The target is pantoate kinase from Thermoplasmata, an enzyme of archaeal coenzyme A biosynthesis; the sequence here may cover just one domain.

Target sequence: MKAIAFSPAHVTGFFEICYDENDKETGSRGAGICISLGSYAEAEIYGGGDINIEGNIGKGEVTKEALENLGVKGLKIRIKNELPFSQGFGISASSTLAATLATCHLFNLPEKKAVESSHLAEVKKKTGLGDVVTSYTGGLEIRKEPGIEGEIEKIECREKLVVAVIGEEMKTKEILRDEKMIERINNVGKECLKEFLRDKSLENFFDLSIKFSFETGLADKKMQKVLNEANKIGRATMCMLGNSIIAIYSKEMKKFLKSYQHYECFIDNEGARVLAAFFP

The site lies mostly on the target's β-strands. Ile4, Phe6, Tyr40 and the stretch from Val274 to Phe279 offer largely nonpolar surface, bordered by charged residues such as Lys2, Glu42, Arg78, Lys80 and Glu82. Phe266 and Lys160 lie toward one end.

The binder is a 94-residue helical miniprotein that meets this site mainly through helix 4. All structures and outcomes here are computed predictions, and none has been measured experimentally. Each variant adds one mutation to the baseline, the best design so far, and is compared with it.

Starting binder: MNKEELESLLKELRRVKSKDDQKAILKEIAEKLKKKKGDEGPIEIEDRKRDGDGSKEDRLYDLLMNFLNDDDDDDFLEIIKLIHRILRRERYRE

Modelled complex:
């Protein structure tokens, strides 16, 4: 028996880091967008005694950790990612969540186990704090409380987008070890969330996100230059934490971003989901 | 077949729990693709299979006919991925 799932990628616009001694309660507060590109995972039960993971996922350490957390054996997983790792698209979370959702479907486990196992693996491997829950939720989302059980508000939006890779991979672990950067992220992110709760529009999301990227210093000089030019055309912001841009689509914006590796997409309002199962 | 119709059929395909019901849904998709393809039309002179939705619909039809004949589960998974990609492109074009 085989199953296939899809998880949207997720772009965080601004956030506050919320560590807890309990990994289930560790996470972030802030806002982000699920996009229509992401990760497919095909899961198959087979006669082996282990977990075999294939695809364009590098070493697959987060995904393997999450699948082991489910306590399953005899599993083959094949993953296809549509966006690169370490560029601010949350692909570690989306690929892992797609894999655990497909696996939970095969083993008749609740979907909350997939979310839980994926979140715990991301926290343990230090690859993300809130991307799993947001990829599961869909839409434009507001994380009001951290962790698996934290309050999250979903706003359905219909918008065409363009995302573009501007620079080299960004190492989340190194950023999250910098105490001065963490302080700036939390101070600016807390203020951005407060302001976003007063005006939950997609336009305000972008405006607050570009402010966050500049005021924290996460946007370097090159990113700031590209964002300044992009914002003369339409709304654009940095994808946290990565050297990538997300923008509201227009022909002019696409033309501006054309020389970069770029992708056209939409907001994904459904979130991560099982697509089908095959019955022998 | 329009976007809403294909989306509804994909959701029903996810819901059903038998191979016979899955094949019935996939057969319906194949029949609707055959009708749209215009297989009784005049002589086809031009090859239009670059990267448009028509090219993906042609590939989808071929995969469906192969699966309906041989029950290959890899063909099934490719069908599901291709339908999902088609549906995402229709949102993009709107």
């Amino acid at each position: 028996m085989k199953a296939i799932a899809f998880s949207p990628a997720h772009v965080t616009g601004f956030f506050e880091i919320c560590y807890d001694e309990n990994d289930k309660e560790t996470g972030s507060r802030g806002a982000g967008i699920c996009i229509s590109l992401g990760s497919y995972a095909e899961a198959e039960i087979y006669g082996g005694g282990d977990i075999n993971i294939e695809g364009n996922i590098g070493k697959g350490e987060v995904t393997k950790e999450a699948l082991e957390n489910l306590g399953v054996k005899g599993l083959k997983i094949r993953i296809k990612n549509e966006l690169p790792f370490s560029q601010g698209f949350g692909i570690s979370a989306s690929s892992t969540l797609a894999a655990t959702l497909a696996t939970c479907h095969l083993f008749n486990l609740p979907e909350k186990k997939a979310v839980e196992s994926s979140h715990l693996a991301e926290v343990k491997k230090k690859t993300g704090l809130g991307d799993v829950v947001t990829s599961y939720t869909g839409g434009l989302e507001i994380r009001k409380e951290p962790g698996i059980e934290g309050e999250i508000e979903k706003i359905e939006c219909r918008e065409k987008l363009v995302v573009a890779v501007i620079g080299e991979e960004m190492k989340t672990k190194e950023i999250l070890r910098d105490e001065k950067m963490i302080e700036r992220i939390n101070n600016v992110g807390k203020e951005c969330l407060k302001e976003f709760l007063r005006d939950k529009s997609l336009e305000n999301f972008f405006d607050l996100s570009i402010k966050f990227s500049f005021e924290t210093g996460l946007a370097d000089k090159k990113m700031q230059k590209v964002l300044n030019e992009a914002n003369k055309i339409g709304r654009a912001t940095m994808c946290m934490l990565g050297n990538s841009i997300i923008a509201i689509y227009s022909k002019e914006m696409k033309k501006f971003l054309k020389s970069y590796q770029h992708y056209e997409c939409f907001i994904d309002n459904e979130g991560a989901r099982v697509l089908a199962a095959f019955f022998p | 077949m329009n976007k809403e119709e294909l989306e509804s059929l994909l959701k029903e395909l996810r819901r059903v729990k038998s191979k016979d019901d899955q094949k019935a849904i996939l057969k319906e998709i194949a029949e609707k693709l055959k009708k749209k393809k215009g297989d009784e039309g005049p002589i086809e002179i031009e090859d239009r299979k670059r990267d448009g939705d028509g090219s993906k619909e042609d590939r989808l039809y071929d995969l469906l006919m192969n699966f309906l004949n041989d029950d290959d589960d890899d063909d099934f998974l490719e069908i599901i991925k291709l339908i999902h990609r088609i549906l995402r492109r229709e949102r993009y074009r709107e």

## Variant 1: S55K

Ser55, in the binder's helix 3, makes no steady contact with the target. The calculation is indifferent to lysine here. Lys55 finds no partner either, so its charge probably has little to act on, and the starting design remains the baseline.

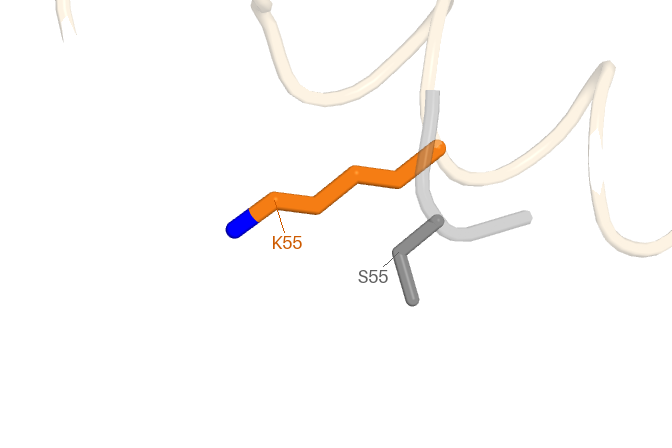
S55K, with the old side chain in gray and the new one in orange; target residues, blue in these close-ups, are too distant to appear. Only one of the repeated predictions is pictured each time, with dashes for its possible hydrogen bonds; the description keeps to bonds found in a majority of the models.

## Variant 2: K17L

Lys17 sits in a binder loop and only grazes the target's Phe279. Leucine brings a large predicted loss and is dropped. The variant cannot be placed reliably on the target, and so faint an original contact does not explain why. Perhaps the loop needs a polar residue to keep its shape.

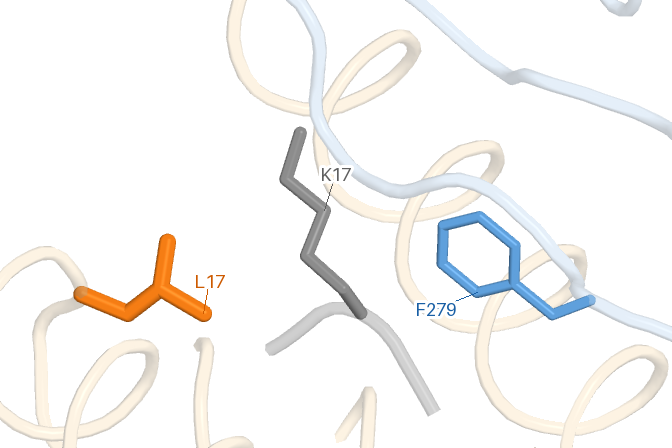
K17L beside the target's Phe279, with the variant laid onto the earlier design's pose.

## Variant 3: Q22R

Gln22, in binder helix 2, hydrogen-bonds to the backbone of the target's Ala277 and rests against Phe279. Arginine is disfavored by the calculation, so glutamine stays. No dependable binding arrangement emerges, leaving the cause uncertain, but a longer, charged side chain may fit poorly where a neutral amide approached the backbone.

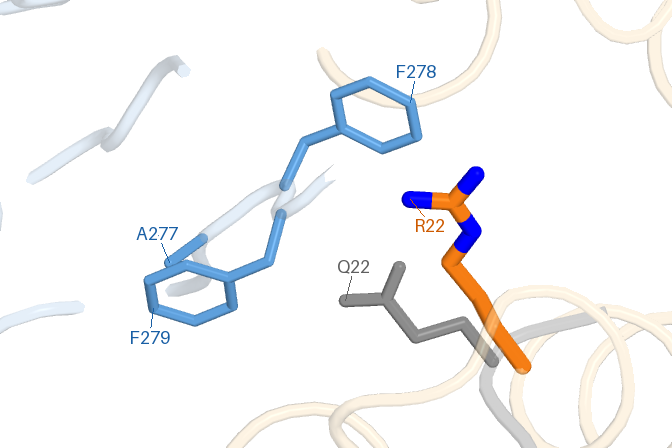
Q22R with the target's Ala277, Phe278 and Phe279.

## Variant 4: R93N

Arg93, at the end of binder helix 4, has no lasting target contact. Predicted binding is about the same with asparagine, and the baseline stands. Asn93 also stays clear of the target, which likely explains the tolerance.

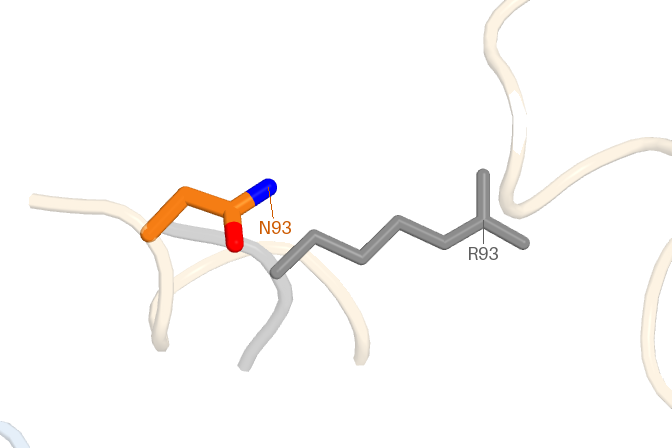
R93N, with the old binder laid onto the new pose and no target residue near enough to draw.

## Variant 5: R91K

Binder Arg91, in helix 4, lies against the target's Phe266 and near the similarly charged Arg273. The swap to lysine yields neither a predicted gain nor a loss, and is not kept. Lys91 merely brushes the target's Arg158; losing the packing and relieving the repulsion may roughly cancel.

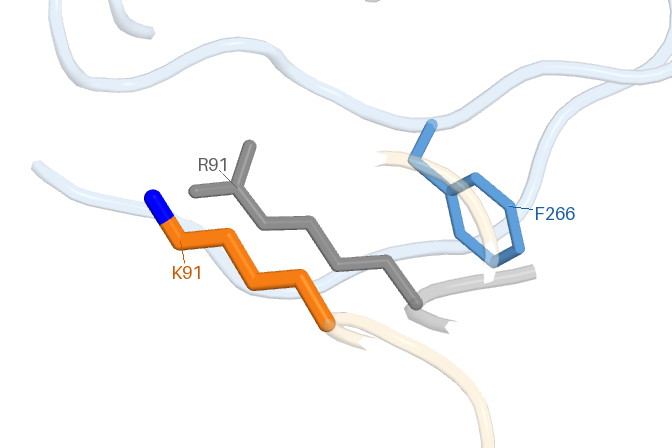
R91K beside the target's Phe266.

## Variant 6: K81I

Lys81, midway along binder helix 4, packs against the target's Ile4 and Tyr40 and forms a salt bridge with Glu42. Isoleucine is strongly favored by the calculation, and this variant becomes the baseline.

Ile81 packs against the target's Tyr40 and Lys80. Elsewhere, binder Glu78 no longer sits close to the like-charged Glu42, and binder Lys19 gains contact with Phe279 and Pro280. A compact hydrocarbon probably suits the tyrosine ring and the nonpolar stem of Lys80 better than a flexible, positive side chain does. An exposed salt bridge can be worth little, since water competes for both charges.

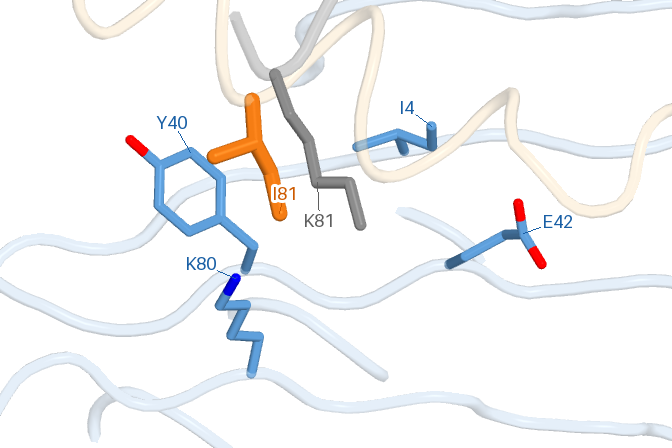
K81I among the target's Ile4, Tyr40, Glu42 and Lys80.

## Variant 7: R14K

In the new baseline, Arg14 of binder helix 1 leans on the target's Val274 and Leu275. Lysine leaves the prediction essentially level and is set aside. Lys14 keeps the Leu275 contact and makes backbone hydrogen bonds with His105 and Val274, while binder Gln22 loses its bonds to the target backbone. These changes may offset each other.

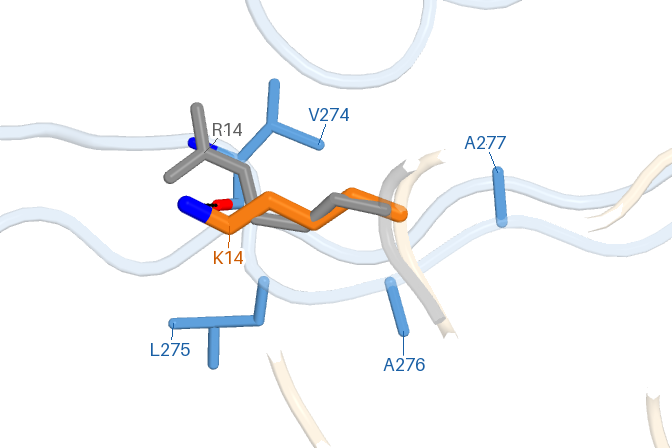
R14K along the target's Val274, Leu275, Ala276 and Ala277.

## Variant 8: I80V

Binder Ile80, in helix 4, nestles against the target's Ile4, Leu275 and Ala276. Shortening it to valine makes no real difference to the calculation, so isoleucine remains. Val80 reaches the same residues, suggesting that either branched, nonpolar side chain can cover this patch.

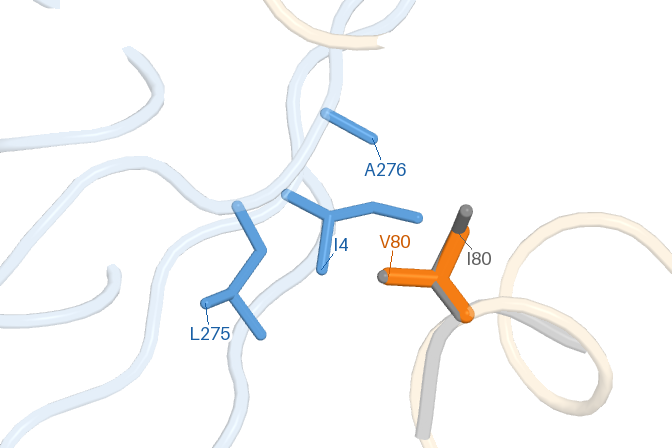
I80V against the target's Ile4, Leu275 and Ala276.

## Variant 9: F67I

Phe67, in binder helix 3, packs against the target's Phe278. With isoleucine, predicted binding holds steady and the baseline is unchanged. Ile67 has no persistent target contact, so the meeting of the two rings apparently contributes little.

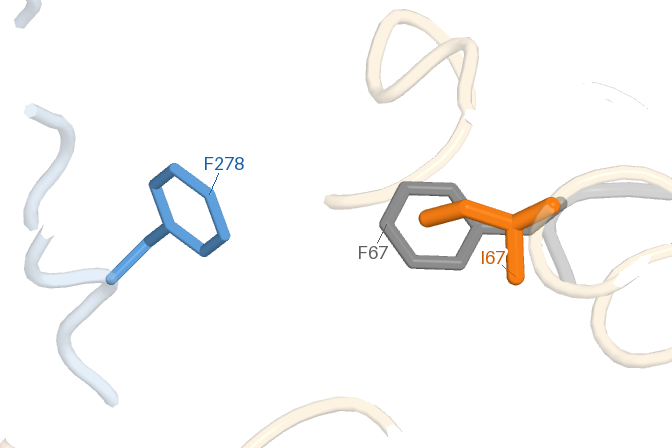
F67I near the target's Phe278.

## Variant 10: D73Y

Asp73, early in binder helix 4, forms a salt bridge and a backbone hydrogen bond with the target's Lys2. It also touches Phe278 and lies near the like-charged Glu44. Tyrosine is neither favored nor disfavored, and is not adopted. Tyr73 only skims Lys2; removing the negative charge may shed about as much repulsion as attraction.

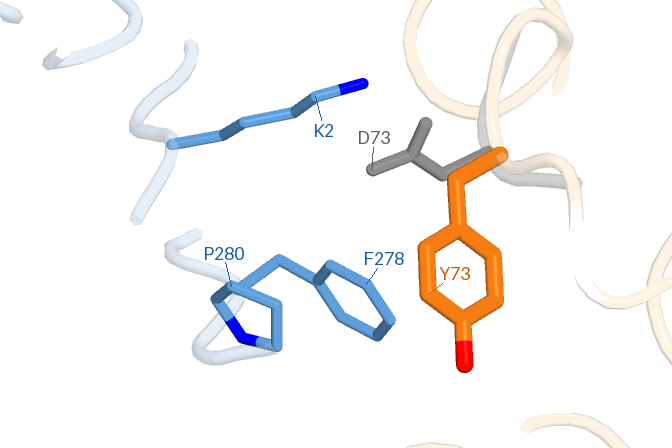
D73Y with the target's Lys2, Phe278 and Pro280.

## Variant 11: E94K

Glu94, the binder's last residue, makes glancing contact with the target's Arg158. Reversing its charge has no appreciable predicted effect, and glutamate is retained. Lys94 touches Arg158 just as lightly, probably because a mobile chain end can keep its charge in water.

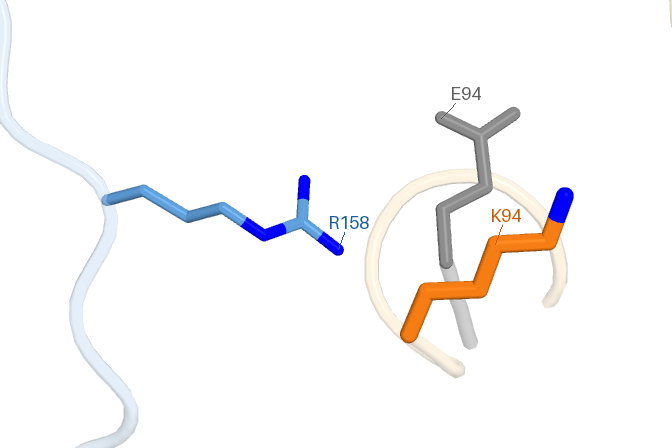
E94K near the target's Arg158.

## Variant 12: R88Q

Binder Arg88, in helix 4, packs on the target's Ser36, hydrogen-bonds to its backbone and forms a salt bridge with Glu82. The calculation rates glutamine about equally, leaving the baseline in place. Gln88 has only light contacts with the target's Phe6, Ser36, Tyr40, Asp268 and Arg273. The arginine's polar bonds may do little more than repay the cost of shedding water.

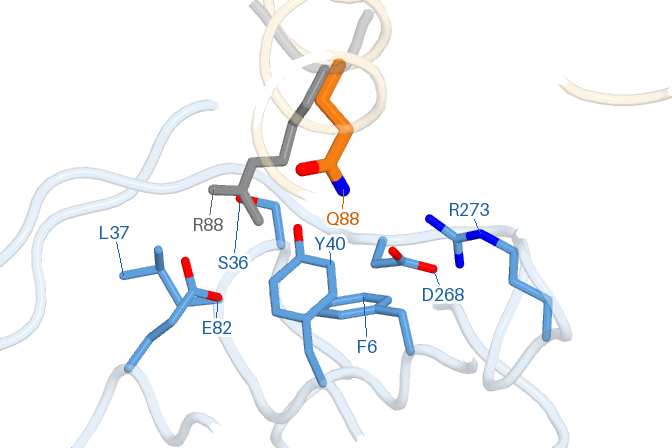
R88Q amid the target's Phe6, Ser36, Leu37, Tyr40, Glu82, Asp268 and Arg273.

## Variant 13: F67L

Binder Phe67, which rests on the target's Phe278, now becomes leucine. The predicted result is a tie, so phenylalanine stays. Leu67 scarcely reaches Phe278. Together with F67I, this suggests that the interface does not depend on an aromatic ring here.

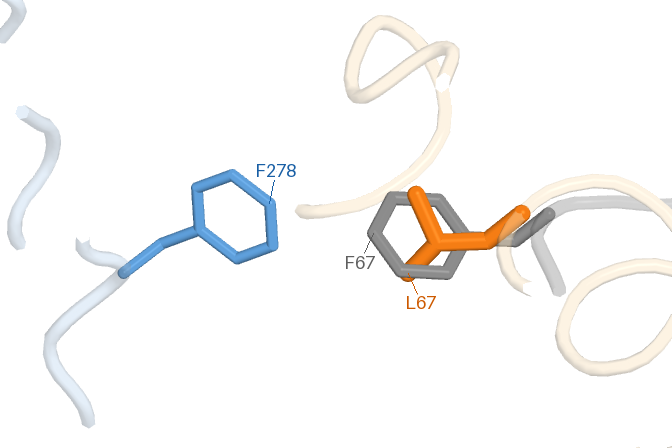
F67L near the target's Phe278.

## Variant 14: R14I

This mutation puts isoleucine in place of binder Arg14, which contacts the target's Val274 and Leu275. No clear predicted gain or loss follows, and the variant is not carried forward. Ile14 packs on Leu275 and Ala276. Arginine, lysine and isoleucine all offer hydrocarbon to Leu275, so charge seems unimportant at this position.

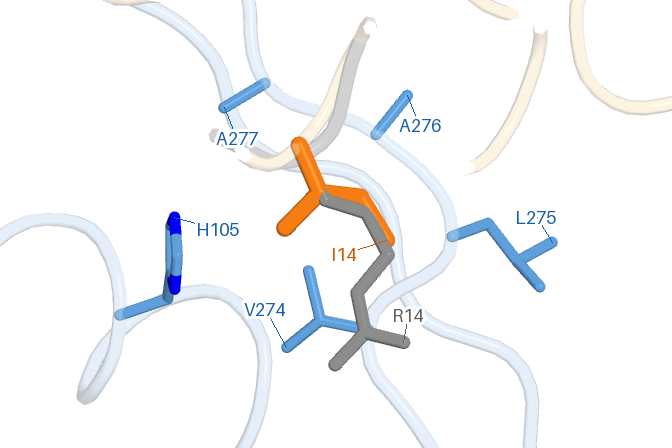
R14I with the target's His105 and Val274 through Ala277.

## Variant 15: Y92F

Tyr92, near the end of binder helix 4, packs against the target's Phe266 and hydrogen-bonds to the backbone of Ile267. Phenylalanine gives a clear predicted gain and joins K81I in the baseline.

Phe92 packs among the target's Lys160, Tyr249, Glu264, Cys265 and Phe266, and makes a backbone hydrogen bond with Lys160. Binder Arg88 and Arg91 also settle against Phe266, and binder Glu94 forms a salt bridge with Arg158. Without a hydroxyl that needs water or a bonding partner, the ring can probably sit more snugly, drawing the helix end in with it.

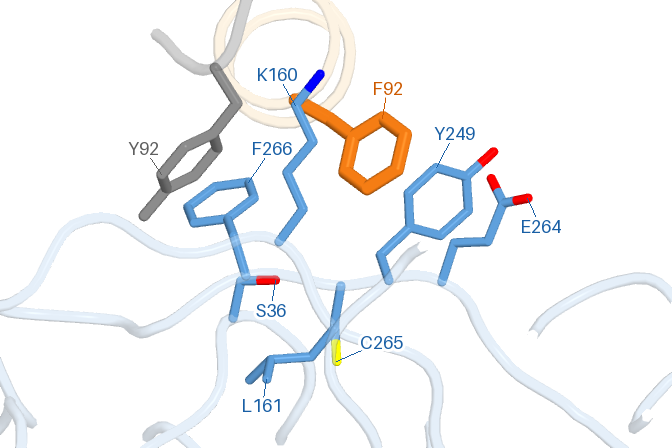
Y92F with the target's Ser36, Lys160, Leu161, Tyr249, Glu264, Cys265 and Phe266.

## Variant 16: F76R

Binder Phe76, in helix 4, covers the target's Ile4 and Ala276. Arginine comes out roughly even in the calculation and is not kept. Arg76 lies against Phe278, near the like-charged Lys2, and binder Ile80 also picks up Phe278. This new packing may compensate for the missing ring.

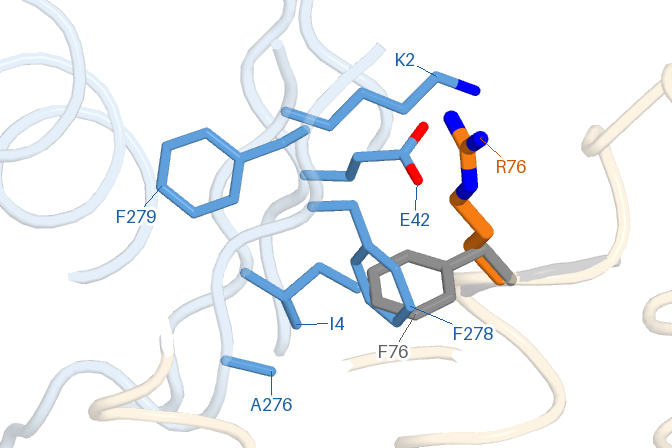
F76R with the target's Lys2, Ile4, Glu42, Ala276, Phe278 and Phe279.

## Variant 17: L77N

Leu77, in binder helix 4, packs against the target's Ile4, Glu42 and Arg78. Asparagine is heavily disfavored by the calculation, and leucine stays.

Asn77 touches and hydrogen-bonds to Glu42 but loses Ile4 and Arg78. Binder Phe76 also leaves Ile4, and binder Asp73 and Asp74 lose their backbone hydrogen bonds with the target, although Asp74 gains a salt bridge with Lys2. Leucine likely anchors this part of the helix, and a small polar amide, which also forms helices less readily, cannot replace it.

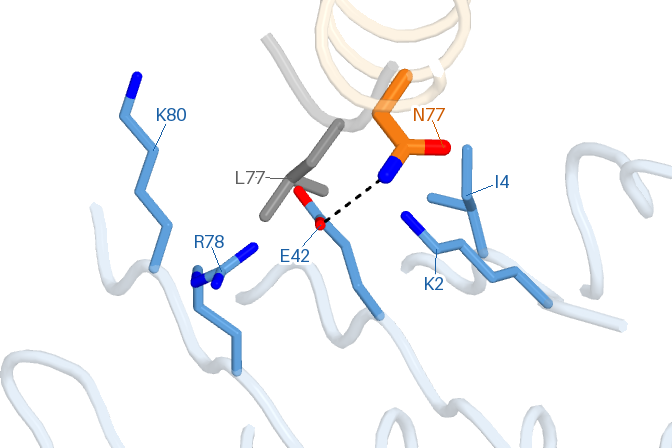
L77N with the target's Lys2, Ile4, Glu42, Arg78 and Lys80.

## What this target wants

The best design is variant 15, carrying K81I and Y92F. It shows a large predicted gain over the start, and its interface is modelled with confidence.

Final binder: MNKEELESLLKELRRVKSKDDQKAILKEIAEKLKKKKGDEGPIEIEDRKRDGDGSKEDRLYDLLMNFLNDDDDDDFLEIIILIHRILRRERFRE

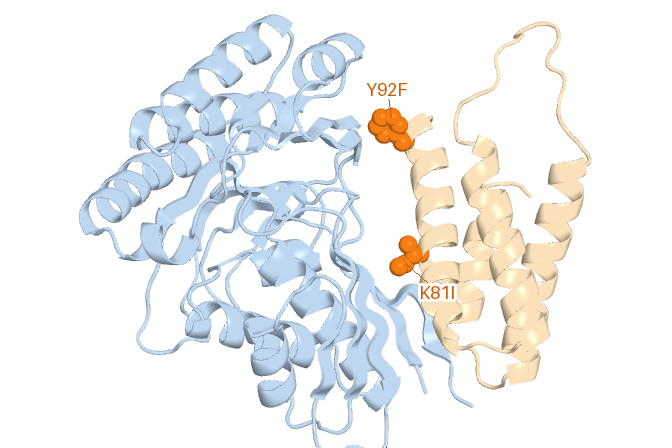
The final complex, with the target in pale blue, the binder in pale orange and the side chains that differ from the start as orange spheres.

The predictions favor a helix that lays nonpolar side chains along the target's strands. The strongest evidence is for binder Leu77 over the target's Ile4, Ile81 against Tyr40 and Lys80, and Phe92 beside Phe266 and Lys160. Binder position 80 covers Ile4, Leu275 and Ala276 with either isoleucine or valine. Binder His84 packs on Phe6, Tyr40 and Leu275 and hydrogen-bonds to Tyr40 and Arg273, but it is never mutated, so its importance is untested.

Binder positions 14, 55, 67, 73, 76, 88, 91, 93 and 94 tolerate the substitutions tried, even some that remove a salt bridge. The calculations argue against trading close nonpolar packing for a polar bond, as with asparagine at 77, lysine at 81 or tyrosine at 92. They also favor keeping binder Lys17 and Gln22 over leucine and arginine, respectively, though the reasons are less certain.